# Designing a nanobody against sulfhydrogenase 1 subunit gamma

The target is the FAD-binding FR-type domain of sulfhydrogenase 1 subunit gamma from *Pyrococcus furiosus*.

Target sequence: YALHRVKVLKVYSLTETEKLFLFRFEDPELAEKWTFKPGQFVQLTIPGVGEVPISICSSPMRKGFFELCIRKAGRVTTVVHRLKPGDTVLVRGPYGNGFPV

Starting nanobody, numbered sequentially like the target: QVQLQESGGGLVQAGGSLRLSCAASGSVSSDDFMGWYRQAPGKQREFVAISREYFTKYAGSVKGRFTISRDNAKNTVYLQMNSLEPEDTAVYYCNVLGIDEDYWGQGTQVTVSA

Folding the sequences together gives this model.
């Protein structure tokens, strides 16, 4: 349930409204323990702005990292689209049941 | 290191179809994103499609005409291109998005004549 610090490592512009973000956990112990199932989501939190639920689109097999494909659709996601490599944001999760096997 | 080799490009008339292939050699996990980008003369490289297990995304200009698919056992990604238009003329590049580095192929030329 706690908010965790994550750093933006890479940003890829896909469409006019969608970007793919690669995040890394800043805490190495959390990075090694944190995991998710395909199809789960996180709450991506921007202090002073808000938070938004985003499905995780990467594989859980790469410990300490996750990727989010984020559509610019509102105020919070518009702020998210301005993030650059090196920026730090907060995340809660994972949440949800994941994809059926 | 990962090496990528595209094939299947060529000359085709408008309305035609081509299927591109990209074989990866080296360590490519089924967990990596593989995709296609293209670059027309005098323009910047642009996104076409990307795929991973449970996730596929297309550029708006190709959605409904192009289909990305992947054979993880062969580390090969495909791009089926239907209803080709002259505006699809470009060098098509395969890529793999890694944690540390992104890998790119040398490209294959697709030319669509009116």
């Amino acid at each position: 349930y706690a908010l965790h610090r994550v750093k933006v490592l890479k940003v890829y512009s896909l469409t006019e409204t969608e970007k793919l973000f690669l995040f890394r956990f800043e805490d190495p112990e959390l990075a090694e323990k944190w995991t998710f199932k395909p199809g789960q989501f996180v709450q991506l939190t921007i202090p002073g702005v808000g938070e938004v639920p985003i499905s995780i689109c990467s594989s859980p097999m790469r410990k300490g990292f996750f990727e989010l494909c984020i559509r610019k659709a509102g105020r919070v996601t518009t702020v998210v689209h301005r993030l650059k490599p090196g920026d730090t944001v907060l995340v809660r999760g994972p949440y949800g049941n994941g994809f059926p096997v | 290191q990962v090496q990528l080799q595209e094939s299947g490009g060529g000359l085709v008339q408008a309305g035609g179809s081509l299927r591109l292939s990209c074989a990866a050699s080296g360590s490519v996990s089924s967990d990596d994103f593989m995709g296609w980008y293209r670059q027309a003369p005098g323009k910047q490289r642009e996104f076409v499609a990307i795929s991973r297990e449970y996730f596929t995304k297309y550029a708006g200009s190709v959605k409904g005409r192009f289909t990305i698919s992947r054979d993880n056992a062969k580390n090969t990604v495909y791009l089926q291109m239907n209803s080709l238009e002259p505006e699809d003329t470009a060098v098509y590049y395969c890529n793999v998005l890694g944690i540390d580095e992104d890998y790119w192929g040398q490209g294959t030329q697709v030319t669509v004549s009116a």

All structures and binding effects here come from computation, not experiment.

## The target's strands around E18 and Y12

Q: What does the swap K57→L in the nanobody's CDR2 do?

A: Predicted affinity rises, and this candidate becomes the parent sequence. The lysine formed a salt bridge with the target's E18. Leucine still rests against E18 and also reaches target L14 and T15, so nonpolar packing seems to be worth more here than the charge pair.

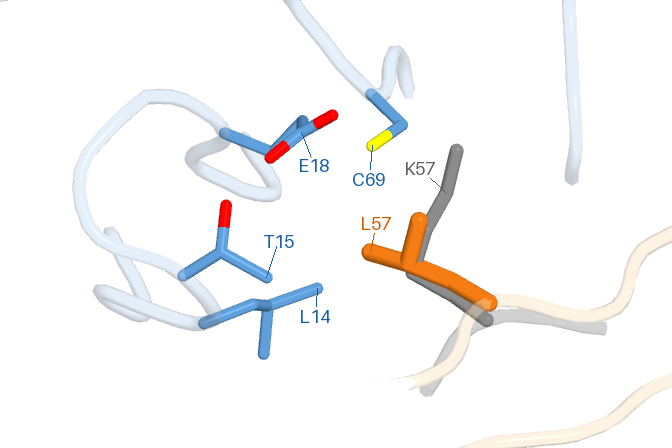
Binder swap K57→L beside target L14, T15 and E18, with the old side chain gray, the new one orange and target residues blue. Throughout, dashed lines are the polar contacts of just the one model drawn; the description keeps to bonds found in a majority of the models.

Q: What about D102→Y in CDR3?

A: This is expected to be a much weaker binder, so the parent stays. Aspartate made a salt bridge with target K10 and a hydrogen bond to target Y12. Tyrosine keeps only the packing against Y12, and binder G98 loses its backbone hydrogen bond to K10. The bulky ring probably fits poorly at this polar site.

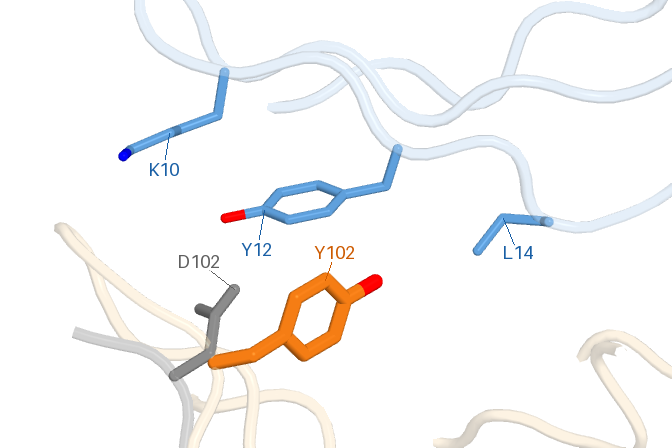
D102→Y beside target K10 and Y12.

## The target's surface around C57

Q: How does D31→S/R52→Y/L97→M/D100→T, spanning all three CDRs, fare?

A: Predicted affinity falls, and the swaps are dropped. In CDR1, residue 31 leaves target S59 and M61 for R62. In CDR2, tyrosine hydrogen-bonds to target S59, whereas arginine bonded to the backbone of C57 and S58. In CDR3, methionine packs against target Y12 as leucine did, but T100 lacks aspartate's backbone bond to target K10. No single swap can be blamed.

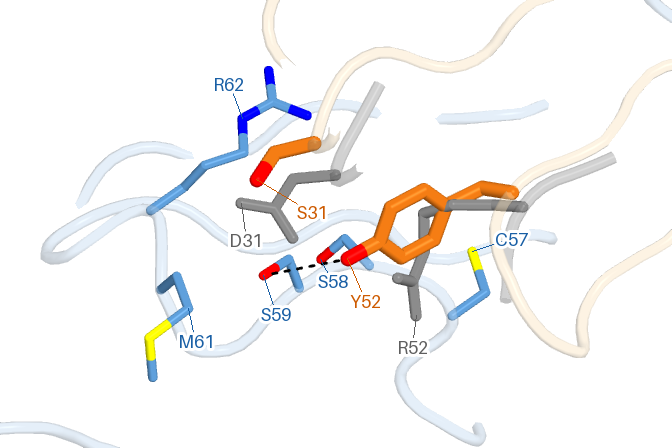
R52→Y and D31→S beside target C57, S58, S59, M61 and R62.

Q: What happens with F33→Q in CDR1 and R52→W in CDR2?

A: The pair is expected to enhance affinity, and both swaps enter the parent sequence. Tryptophan gives up arginine's bonds to the target backbone, takes over phenylalanine's packing against target L20 and C57, and reaches C69. Both new side chains hydrogen-bond to target E67. They plausibly work together, covering a nonpolar patch while satisfying the acid beside it.

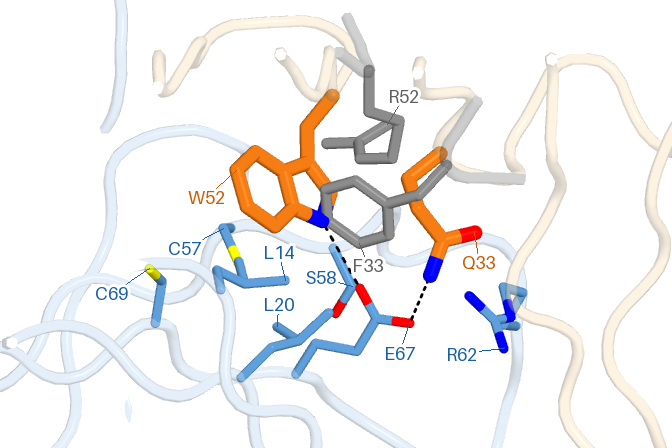
R52→W and F33→Q beside target L20, C57, E67 and C69.

Q: What comes of Y54→D in CDR2 with D100→L in CDR3?

A: Predicted affinity drops sharply, and the parent is kept. Y54 lay against target P38 and F99, while D100 made a backbone hydrogen bond to target K10. Aspartate would be a poor substitute on that nonpolar surface, but the candidate cannot be placed reliably, so its contacts are unknown.

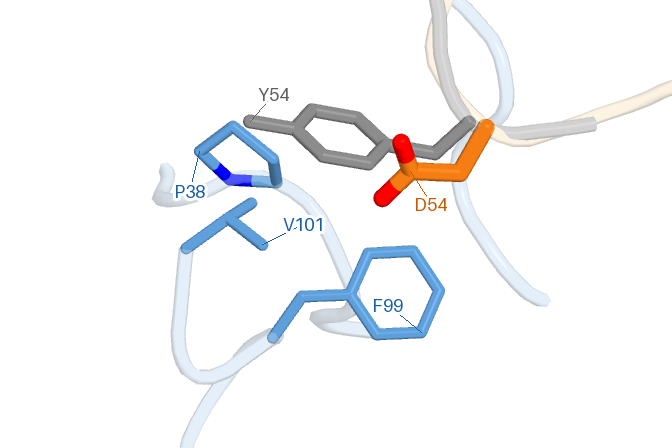
Y54→D near target P38 and F99, with the variant laid onto the parent's pose.

Q: And F55→K/A59→Y, both in CDR2?

A: A much weaker binder is expected, so neither is kept. Phenylalanine packed against target C57 and F99, whereas lysine only grazes C57. Tyrosine, like the alanine before it, hardly reaches target T15. The nanobody shifts, losing contacts that include the salt bridge from its D32 to target R62. Replacing a ring with a charge on a nonpolar patch is a possible cause.

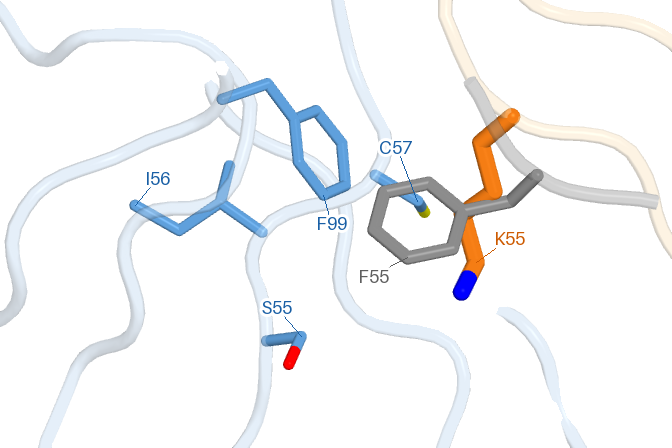
F55→K beside target C57 and F99.

Q: What is the effect of D31→A in CDR1?

A: Predicted affinity is essentially unchanged, and the parent stays. Aspartate hydrogen-bonded to target S59 and touched M61, while alanine makes no lasting contact. Those interactions apparently contribute little.

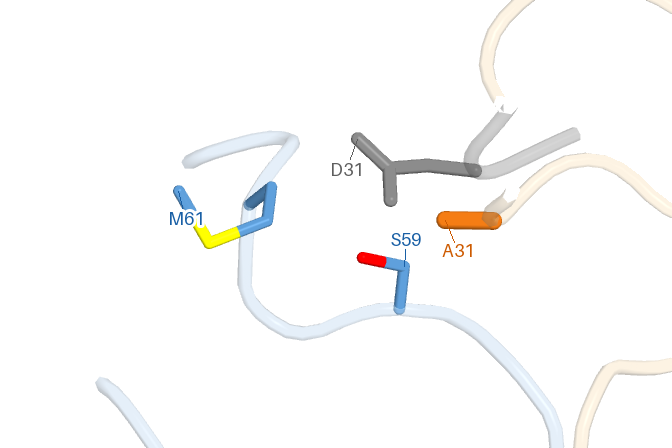
D31→A beside target S59 and M61.

Q: How does W52→L/E53→P/L57→K in CDR2 do alongside D100→E in CDR3?

A: The set is expected to reduce affinity greatly and is discarded. L52 keeps target L20 and C57 but loses C69 and the bond to E67. K57 regains the salt bridge with target E18 at the expense of L14 and T15. Proline adds packing against target S58 and S59, and E100 loses the backbone bond to target K10. The lost packing may outweigh the gains.

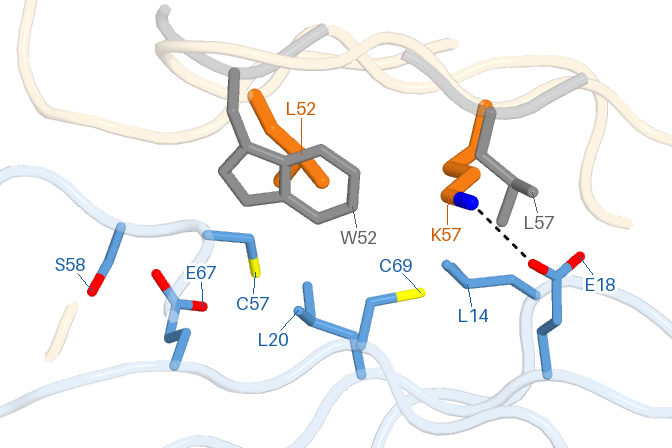
W52→L and L57→K beside target L14, E18, L20, C57, E67 and C69.

Q: What does Q33→V in CDR1 do?

A: Predicted affinity falls, so glutamine stays. Valine cannot make its hydrogen bond to target E67 and only brushes E67 and R62. Binder D32 also loses its salt bridge with R62. A hydrogen-bond donor seems to suit this spot beside the acid.

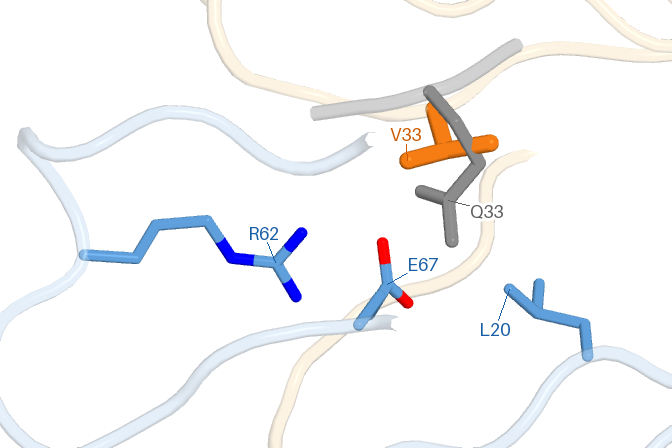
Q33→V beside target R62 and E67.

## The target's L20 patch and its neighbors

Q: What follows from W52→T in CDR2 with L97→F in CDR3?

A: This candidate is expected to be a far weaker binder and is set aside. Threonine scarcely reaches target C57, giving up tryptophan's contacts with L20, C69 and E67. Phenylalanine packs against target Y12 just as leucine did. The uncovered patch is the likelier cause, though the two swaps are not separated here.

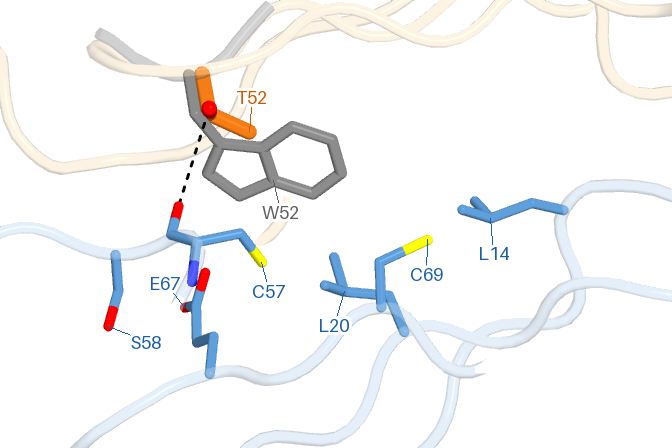
W52→T beside target L20, C57, E67 and C69.

Q: What about W52→L alone?

A: It is expected to reduce affinity, so tryptophan is retained. Leucine still packs against target L20, C57 and C69, but cannot hydrogen-bond to E67, and binder F55 slips off target F99. New bonds from binder Q33 and E53 to the target's C57 backbone do not appear to compensate. Tryptophan's broad ring and its NH group probably both help.

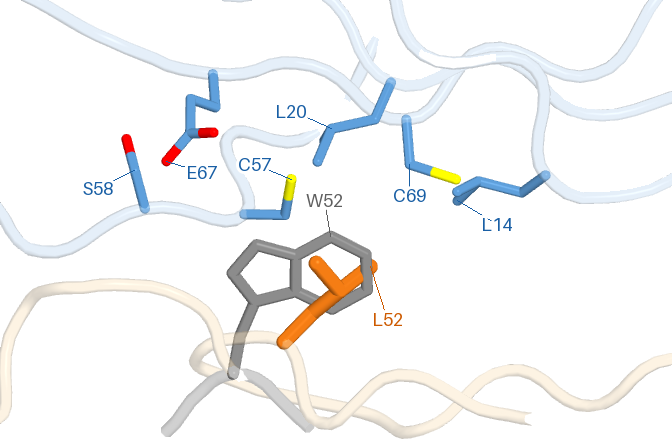
W52→L beside target L20, C57, E67 and C69.

Q: How does L97→Y in CDR3 compare?

A: A weaker binder is expected, and leucine stays. Both side chains pack against target Y12, so the ring gains no new partner, while binder Q33 loses its hydrogen bond to target E67. The extra bulk may disturb that nearby pairing.

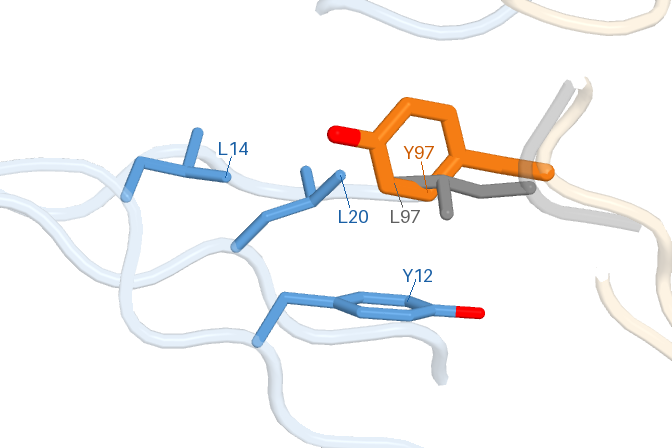
L97→Y beside target Y12, L14 and L20.

Q: What happens when W52→L/F55→S/L57→I in CDR2 joins G98→V in CDR3?

A: Predicted affinity falls steeply, leaving the parent in place. L52 holds only target C57, and serine loses phenylalanine's packing against target C57 and F99. Isoleucine keeps target L14 but trades T15 and E18 for C69. Binder residues 98 and 99 both lose their backbone bonds to target K10. With so much disrupted, the cost cannot be pinned on one swap.

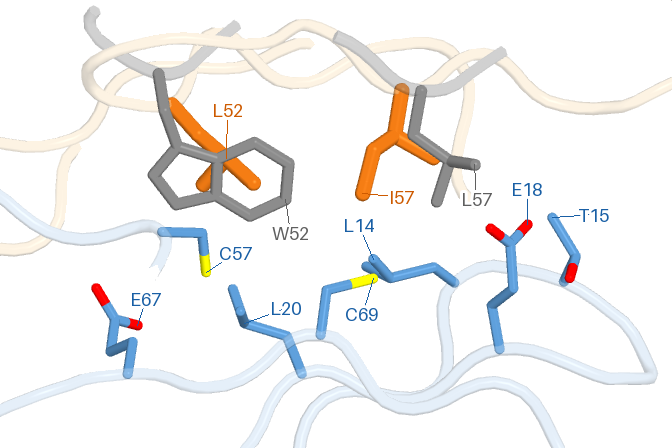
W52→L and L57→I beside target L14, T15, E18, L20, C57 and C69.

Q: What do D31→E in CDR1 and L97→R in CDR3 do together?

A: They are expected to reduce affinity substantially and are not carried forward. Glutamate keeps the packing against target S59 and M61 without the hydrogen bond. Arginine stays on target Y12, adding a hydrogen bond to it and a salt bridge with E67. However, binder D32, L57 and D100 lose contacts with target R62, T15 and K10, respectively. Accommodating the long, charged side chain may unsettle the wider interface.

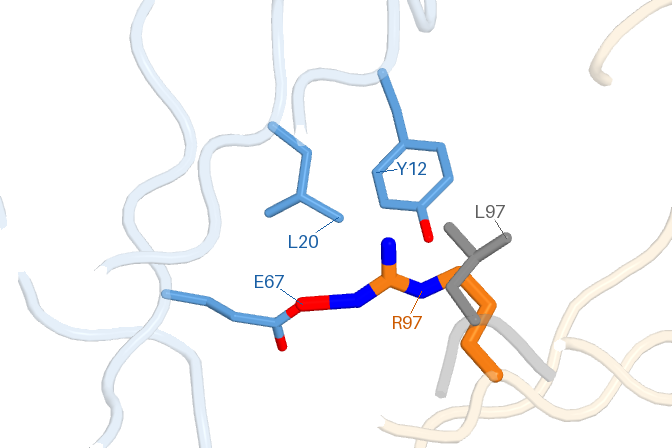
L97→R beside target Y12, L20 and E67.

## The target's L9–Y12 strand and the loop around R62

Q: How does S29→Q/D32→P/E53→P/D102→S, across all three CDRs, fare?

A: Predicted affinity rises, and this becomes the parent sequence. In CDR1, glutamine reaches target R62, which serine did not, while proline gives up the salt bridge with it. P53 in CDR2 lightly touches target C57 and S59. In CDR3, S102 loses the salt bridge with target K10 but keeps the hydrogen bond to Y12, and G98's backbone bond moves from K10 to Y12. Binder W52 also gains target L14. The prolines might stiffen their loops, but the contacts do not clearly explain the gain or single out a swap.

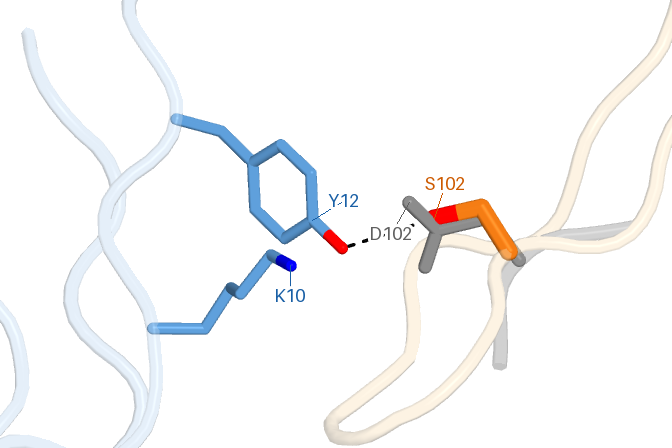
D102→S beside target K10 and Y12.

Q: What comes of Y54→M in CDR2 with I99→F in CDR3?

A: A much weaker binder is expected, and the parent is kept. Y54 packed against target P38 and F99, and binder I99 against target L9 and F65. Both replacements are nonpolar, so shape may matter at one or both sites. No dependable pose emerges to show which.

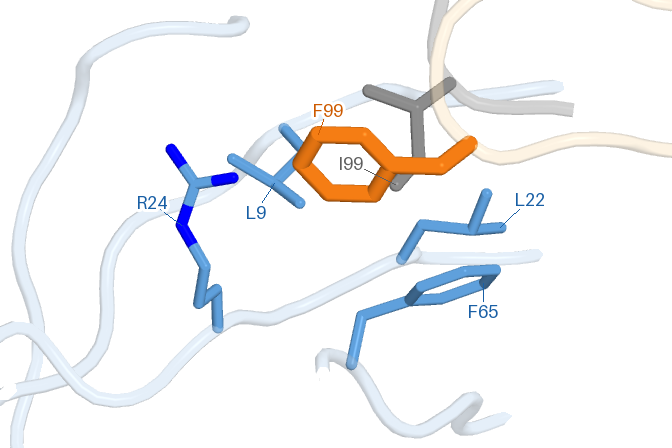
I99→F near target L9 and F65, with the variant laid onto the parent's pose.

## The interface as a whole

The best design carries S29→Q/D32→P/F33→Q/R52→W/E53→P/K57→L/D102→S. It is expected to be a much stronger binder than the starting nanobody, and its interface is modelled with confidence.

Final sequence: QVQLQESGGGLVQAGGSLRLSCAASGSVQSDPQMGWYRQAPGKQREFVAISWPYFTLYAGSVKGRFTISRDNAKNTVYLQMNSLEPEDTAVYYCNVLGIDESYWGQGTQVTVSA

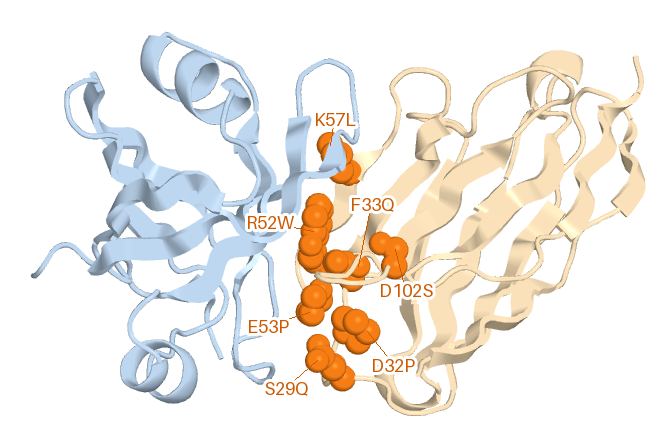
The final complex, with the target pale blue, the binder pale orange and side chains that differ from the start as orange spheres.

Q: What does this target want from a binder?

A: The predictions favor nonpolar packing from CDR2, with hydrogen bonds alongside. Tryptophan at binder position 52 covers target L14, L20, C57 and C69 and, like glutamine at 33, bonds to target E67. Leucine at 57 suits target L14, T15 and E18. The binder's Y54 and F55 rings flank target F99, and its I99 meets target L9 and F65, although these three were only swapped in combinations.

Against target Y12, the predictions favor leucine at 97, glycine's backbone at 98 and a small hydrogen-bonding side chain at 102. Binder position 31 tolerates alanine, and the best design does without the original salt bridges to target K10, E18 and R62. The changes to avoid are smaller side chains at 52, valine at 33, bulky rings at 97 or 102 and, less certainly, charges at 54, 55 or 97.